# Mutating a nanobody against an EfeO-type cupredoxin-like protein

The target was an EfeO-type cupredoxin-like domain-containing protein from Pseudomonadota.

Target sequence: MFRWAYGLGALALLGVIASGSQVVAGNPLITLTQTGCQFVEPEGKDLGIKPMSAKECRTYNKSTRKSRLKGHKPLDLAPGEYTFEVRNTDVPYELGFYLRAADRDLMPFMPRVSGGGIHKGQSKSFTVNLVEGDYVYSCPFNPTINYRIRVK

Starting nanobody, numbered sequentially along the chain: QVQLVESGGGLVQAGGSLRLSCAASGRTISDYRMGWFRQAPGKERDIVAAISRSGDSTYYADSVKGRFTISRDNAKNTVYLQMNSLKPEDTAVYYCNAKKILGDEIEFIESWGQGTQVTVSS

Modelled complex:
């Protein structure tokens, strides 16, 4: 089972603490890694897809989404401020990040964060204060499938 | 299009409870996100709680979390707000709201009730 972690291991944006612990100034760090058509961490492995365009991922996701989400568990978080560090490992076009409420009916009342400009080999950070509720994140440019977060 | 009538307001002492009801007519509420808003004198109308059309997802303002519960009964075409551990700062006119988002999210149908007064004395 793939396990989510935050604030551990590699350098955080600020406040690097030696001895293998990473403490970001008052908010946990969540690292998310994009390869073709996916985020790696919620799926537990790199599927190895090497798209040259978003169309290839739209096609691949349409045929594989159901099986890839079977048994998918939400990332469980407590309420609070989080920094998502999002990396484009090897996709040759611009990627982004979009986090929003899972239920469209509640989106006007819930936090959200989005942005683009993540080119091959680059990372970008997105900070958001999450309140209790259910969320999804994706990259609309890859694109990826939707991955769940539950804040309780 | 949908008409909303609130009931269950009144005067209650701090620490008490009230249950508000919002009866809908004209259309069923099954396709509507339902919500409770409140407006204290001299203040803007603020969200209190919302419940998705399916009833599977809810939202609560921080000031009421753990004390208030929104629910819906589509068979009775009614939405409820159970208010426990009431405080003087909960004093307001409470409004029921129904919203149906059409197609591409730009258009919507929205209805409001007339409001019901809740007064919490110390």
């Amino acid at each position: 089972m793939f396990r989510w972690a935050y604030g551990l291991g590699a350098l955080a944006l600020l406040g690097v603490i030696a001895s293998g612990s990473q403490v970001v100034a008052g908010n946990p760090l969540i690292t998310l890694t994009q390869t073709g058509c996916q985020f790696v961490e919620p799926e537990g492995k790199d599927l190895g897809i090497k798209p040259m365009s978003a169309k290839e991922c739209r096609t691949y996701n349409k045929s594989t989404r159901k099986s890839r989400l079977k048994g998918h568990k939400p990332l469980d978080l407590a309420p609070g401020e989080y920094t998502f560090e999002v990396r484009n490992t090897d996709v040759p076009y611009e990627l982004g990040f979009y986090l929003r409420a899972a239920d469209r009916d509640l989106m006007p009342f819930m936090p959200r964060v989005s942005g683009g400009g993540i080119h091959k080999g680059q990372s970008k950070s997105f900070t958001v204060n999450l309140v209790e509720g259910d969320y999804v994140y994706s990259c609309p440019f890859n694109p990826t499938i939707n991955y769940r977060i539950r804040v309780k | 299009q949908v008409q909303l009538v609130e009931s269950g307001g009144g005067l209650v002492q701090a620490g008490g409870s009230l249950r508000l009801s919002c009866a809908a007519s004209g259309r069923t509420i099954s396709d509507y996100r339902m919500g409770w808003f409140r407006q204290a004198p001299g203040k803007e109308r603020d969200i209190v709680a919302a419940i998705s059309r399916s009833g599977d997802s809810t939202y609560y303002a921080d000031s009421v979390k753990g004390r208030f519960t929104i629910s819906r009964d589509n068979a009775k075409n009614t939405v409820y707000l159970q208010m426990n551990s009431l405080k003087p700062e909960d004093t307001a006119v409470y409004y029921c709201n129904a919203k149906k988002i059409l197609g591409d999210e730009i258009e919507f149908i929205e209805s409001w009730g007339q409001g019901t007064q809740v007064t919490v004395s110390s």

Every structure and binding outcome here came from computational prediction, with nothing measured experimentally.

## 1. Tyr59 to Trp

Mutating the binder's Tyr59 to Trp, in CDR2, sharply reduced predicted binding. The tyrosine had rested against the target's Leu106, Phe109 and Met110, whereas the variant could not be placed reliably on the target. The larger indole probably did not fit this hydrophobic patch.

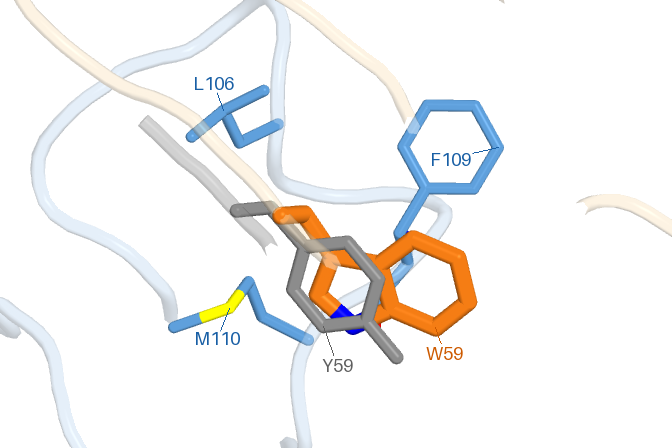
Tyr59 to Trp beside target Leu106, Phe109 and Met110, with the old side chain gray, the new one orange and target residues blue. Only one of the repeated predictions is pictured each time, with dashes for its possible hydrogen bonds; some don't hold up in repeat predictions, and the text doesn't count them.

## 2. Asp56 to Gly

Changing Asp56 to Gly in CDR2 left predicted binding essentially unchanged. Neither residue made a lasting contact with the target. Binder Lys65 gained a salt bridge to target Glu132, without evident benefit, and the parent sequence was kept.

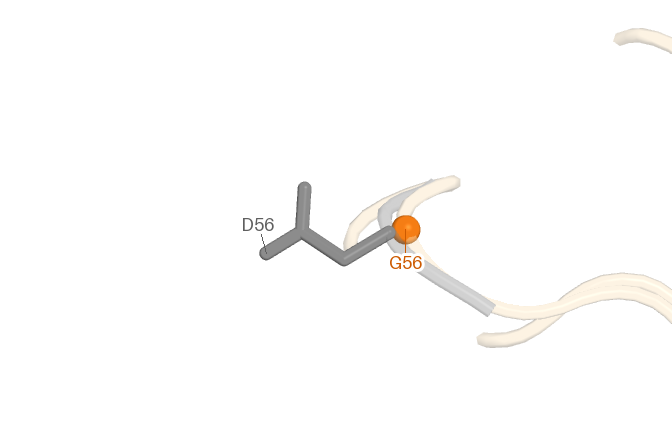
Asp56 to Gly, with no target residue near enough to draw.

## 3. Glu105 to Asp

Glu105 to Asp, in the binder's CDR3, was expected to enhance affinity. The glutamate had simply leaned on target Arg104. The aspartate added a salt bridge to that arginine and a backbone hydrogen bond to target Tyr98.

The pose shifted too. Binder Arg33 formed a salt bridge with the target's own Asp105, though it also approached the like charge of Arg104, and binder Arg53 settled against that same aspartate. Binder Ser57 and Tyr59 lost their packing against target Asp103 and Phe109, respectively. The shorter acid seemed to allow better charge pairing overall, and this variant became the parent sequence.

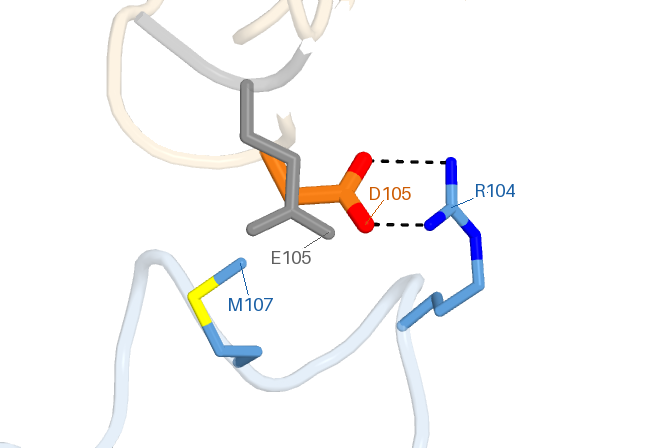
Glu105 to Asp near target Arg104 and Met107, with the old binder superposed on the new pose.

## 4. Ala50 to Asp

With Ala50 to Asp in CDR2, predicted affinity fell steeply. The alanine's methyl group had sat against target Phe109, and the variant gave no dependable pose. Burying a carboxylate beside that ring would probably cost hydration with no compensating partner.

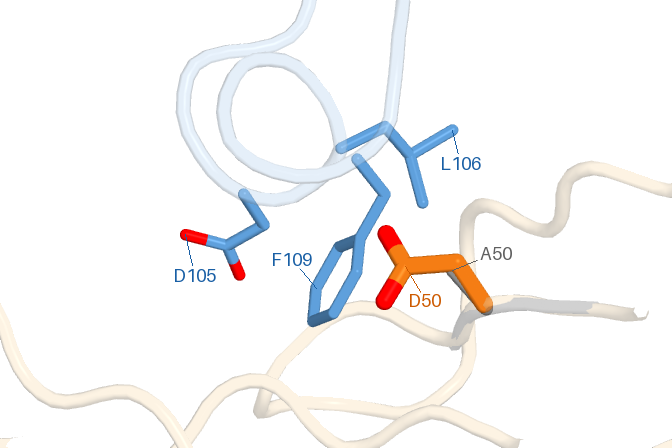
Ala50 to Asp, overlaid on the earlier pose near target Asp105, Leu106 and Phe109.

## 5. Tyr59 to Val

The predicted effect of Tyr59 to Val in CDR2 was roughly neutral. In this parent the tyrosine reached target Leu106, Met110 and Val131, while valine retained only Leu106. Taken with the tryptophan result, this suggested that the site tolerated a smaller hydrophobic residue more readily than a larger one. Tyr59 stayed.

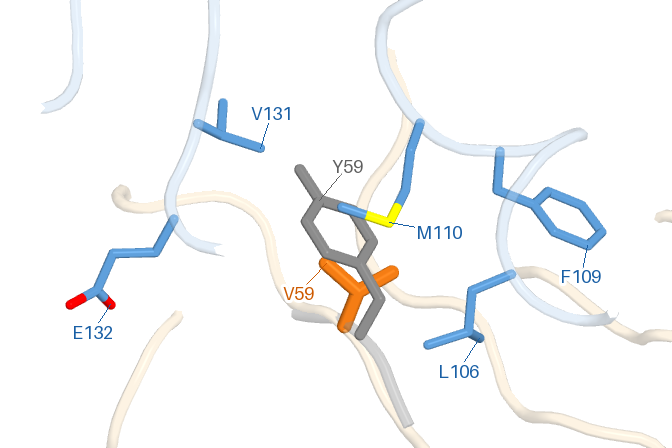
Tyr59 to Val among target Leu106, Phe109, Met110, Val131 and Glu132.

## 6. Asp105 to Ala

Mutating the binder's Asp105 to Ala reduced predicted binding. Alanine only grazed target Arg104, losing both the salt bridge and the backbone hydrogen bond to target Tyr98. The pose shifted, undoing the changes that Glu105 to Asp had brought at binder Arg33, Arg53, Ser57 and Tyr59. Shortening alone was therefore unlikely to explain aspartate's advantage, which seemed to need the carboxylate.

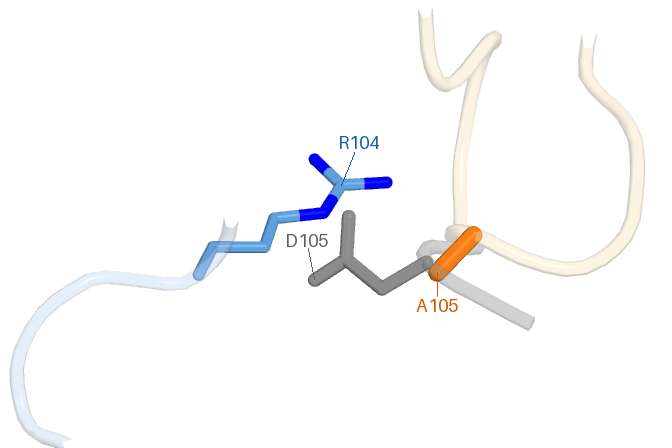
Asp105 to Ala beside target Arg104, with the old binder superposed on the new pose.

## 7. Ala50 to Glu

Ala50 to Glu had a strongly negative predicted effect. No reliable complex emerged once the small CDR2 contact with target Phe109 was replaced. A longer reach did not rescue the acid, and charge, added bulk or both could account for the two results at this position.

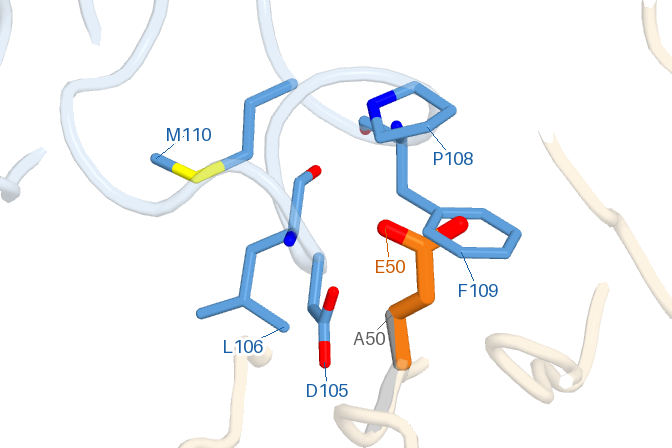
Ala50 to Glu, overlaid on the earlier pose near target Leu106, Pro108, Phe109 and Met110.

## 8. Lys99 to Trp

Lys99 to Trp, in CDR3, was expected to reduce affinity greatly. The lysine had lain against Pro108 and Phe109 in a short target helix, and the variant's placement was uncertain. A flexible chain can presumably follow that surface where a broad, rigid ring cannot.

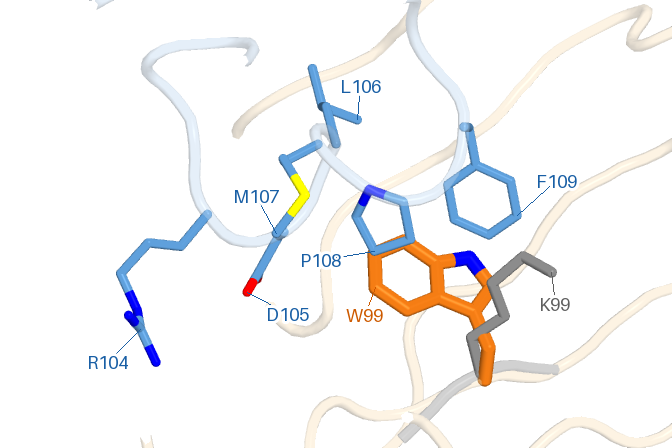
Lys99 to Trp, overlaid on the earlier pose beside target residues Arg104 through Phe109.

## 9. Asn97 to Arg

Predicted affinity dropped sharply for Asn97 to Arg, at the base of CDR3. Both side chains only brushed target Phe109. Binder Lys99 gained a hydrogen bond to the backbone of target Pro108, and binder Gly103 a backbone hydrogen bond to target Arg104, while binder Tyr59 left target Leu106. These exchanges did not readily explain so large a loss.

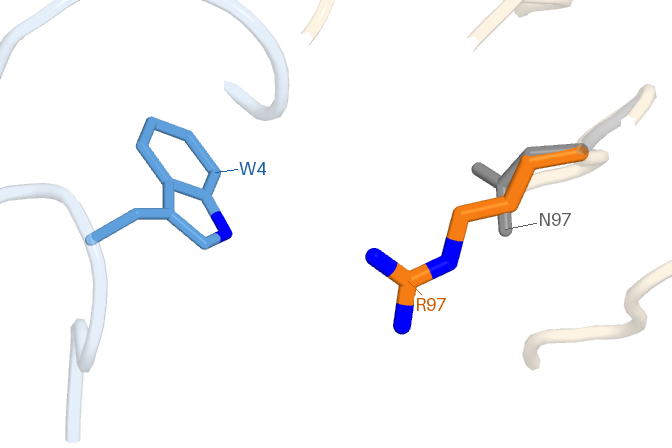
Asn97 to Arg with target Trp4, the old binder superposed on the new pose.

## 10. Ser57 to Arg

Ser57 to Arg, in CDR2, improved predicted binding. The serine had hydrogen-bonded to target Asp103 and touched target Leu106. Arginine gave up the leucine contact but lay along Asp103 and formed salt bridges with both target Asp103 and Asp105. Its long, positive side chain appeared well suited to this acidic loop. The mutation joined Glu105 to Asp in the parent sequence.

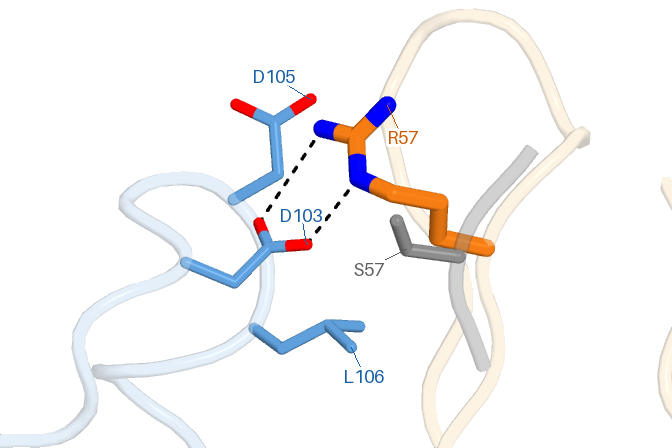
Ser57 to Arg beside target Asp103, Asp105 and Leu106.

## 11. Asp104 to Glu

Changing the binder's Asp104 to Glu in CDR3 made little difference to predicted affinity. The aspartate had formed a salt bridge with target Arg104, while glutamate held no persistent contact. That bridge apparently contributed little, perhaps because binder Asp105 offered another acid nearby. The parent sequence was retained.

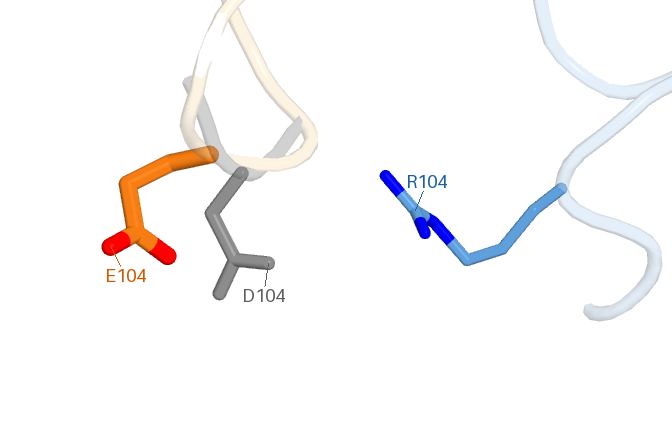
Asp104 to Glu beside target Arg104.

## 12. Asn97 to Arg with Arg57 present

In the updated parent, Asn97 to Arg again had a strongly negative predicted effect. Contact with target Phe109 remained marginal. Binder Lys99 gained its hydrogen bond to the target's Pro108 backbone but also came near the positive target Arg112, and binder Ile106 lost contact with target Tyr98. The long side chain may have disturbed the seating of CDR3.

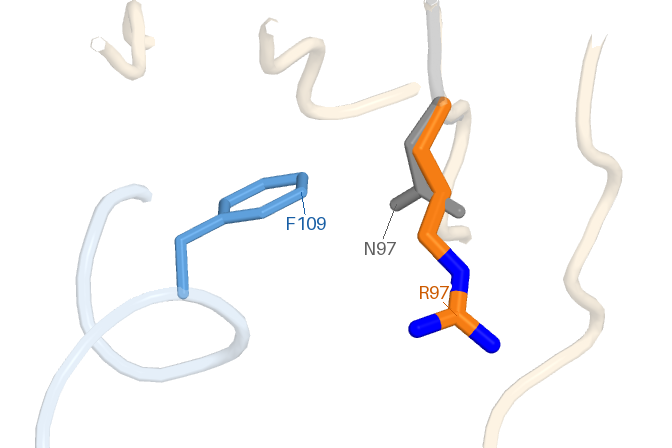
Asn97 to Arg near target Phe109, with the old binder superposed on the new pose.

## 13. Asn97 to Met

Predicted affinity fell with Asn97 to Met. Methionine made fuller contact with target Phe109 than asparagine had, but binder Lys99 again hydrogen-bonded to the target's Pro108 backbone and approached target Arg112. Since methionine is neutral, the charge of residue 97 could not be the whole problem.

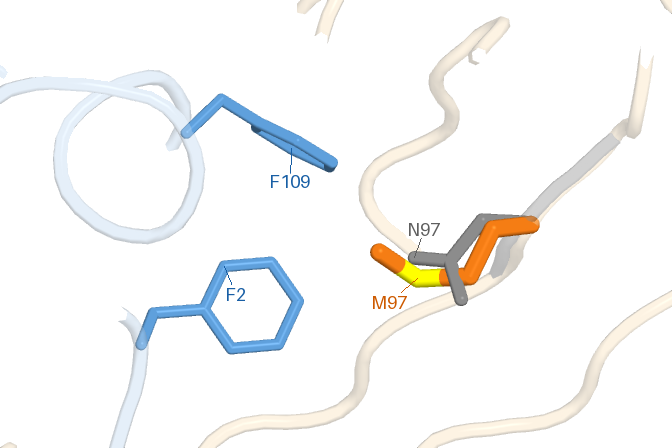
Asn97 to Met near target Phe2 and Phe109, with the old binder superposed on the new pose.

## 14. Gly35 to Ser

Gly35 to Ser, at the end of CDR1, greatly reduced predicted binding. Glycine had lain at the edge of contact with target Phe109. With serine, the nanobody adopted a different pose and this position lost touch with the target. The absence of a side chain may have left room that the phenylalanine needed.

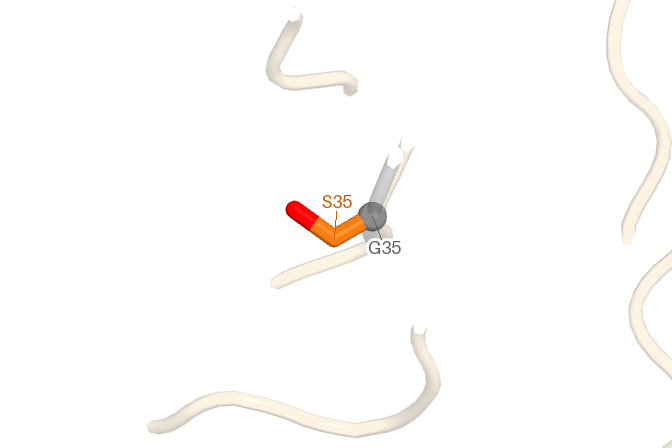
Gly35 to Ser, with the old binder superposed on the new pose and no target residue near enough to draw.

## 15. Thr58 to Ser

Predicted binding was about the same after Thr58 to Ser in CDR2. Both residues only skimmed target Leu106, so the threonine's methyl group seemed dispensable. The mutation was not carried forward.

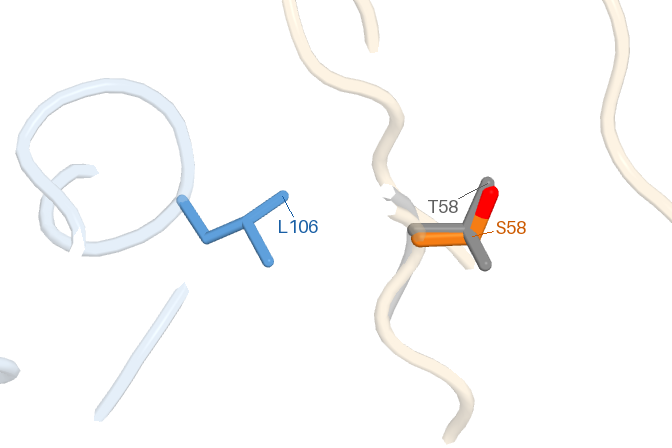
Thr58 to Ser beside target Leu106.

## 16. Gly103 to Val

Gly103 to Val, in CDR3, was expected to reduce affinity. Glycine had made glancing contact with target Arg104, whereas valine met target Leu69 in a different pose. A branched residue may have restricted the loop shape that suited the earlier arrangement.

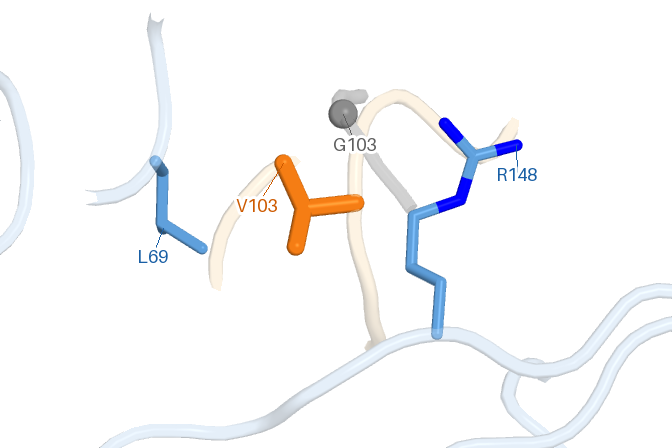
Gly103 to Val near target Leu69 and Arg148, with the old binder superposed on the new pose.

## 17. Asn97 to Phe

Asn97 to Phe brought a large fall in predicted affinity. The new ring pressed against target Phe109, which asparagine had scarcely reached. However, the binder's framework Phe37 lost its own contact with Phe109, and binder Phe108 left target Arg112. As with arginine and methionine, extra bulk here probably disrupted more than it added.

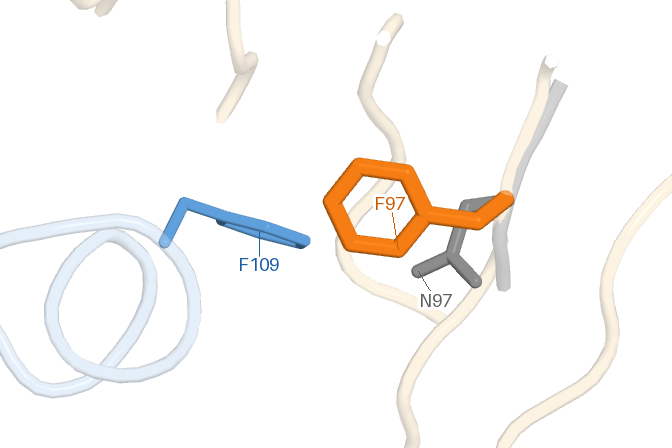
Asn97 to Phe beside target Phe109.

## What the predictions favored

The best design carried Glu105 to Asp and Ser57 to Arg. Its predicted binding was greatly improved over the start, and its interface was modelled with confidence.

Final nanobody: QVQLVESGGGLVQAGGSLRLSCAASGRTISDYRMGWFRQAPGKERDIVAAISRSGDRTYYADSVKGRFTISRDNAKNTVYLQMNSLKPEDTAVYYCNAKKILGDDIEFIESWGQGTQVTVSS

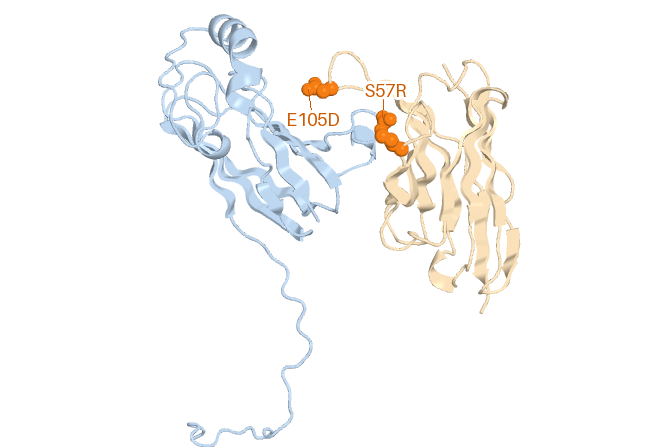
The final complex, with the target pale blue, the binder pale orange and the mutated side chains as orange spheres.

The predictions favored positive side chains facing the target's acidic loop. Binder Arg33, Arg53 and Arg57 all paired with target Asp105, and Arg57 also engaged Asp103. In CDR3, aspartate was preferred to glutamate or alanine at binder position 105. In the final model it kept its backbone hydrogen bond to target Tyr98, while the salt bridge to target Arg104 came from binder Asp104, where glutamate was tolerated.

Target Phe109 appeared to anchor the hydrophobic side of the interface, surrounded by binder Arg33, Phe37, Ile47, Ala50 and Lys99. Nearby, either tyrosine or valine at binder position 59 served to cover target Leu106. Binder Ile101, Ile106 and Phe108 added contacts with target Pro108, Tyr98 and Arg112, respectively, though their importance was not tested.

Overall, the predictions favored pairing the loop's charges while leaving room around target Phe109. For the binder, that meant keeping Gly35 and Gly103, and avoiding acids at 50, tryptophan at 59 or 99, and larger replacements for Asn97.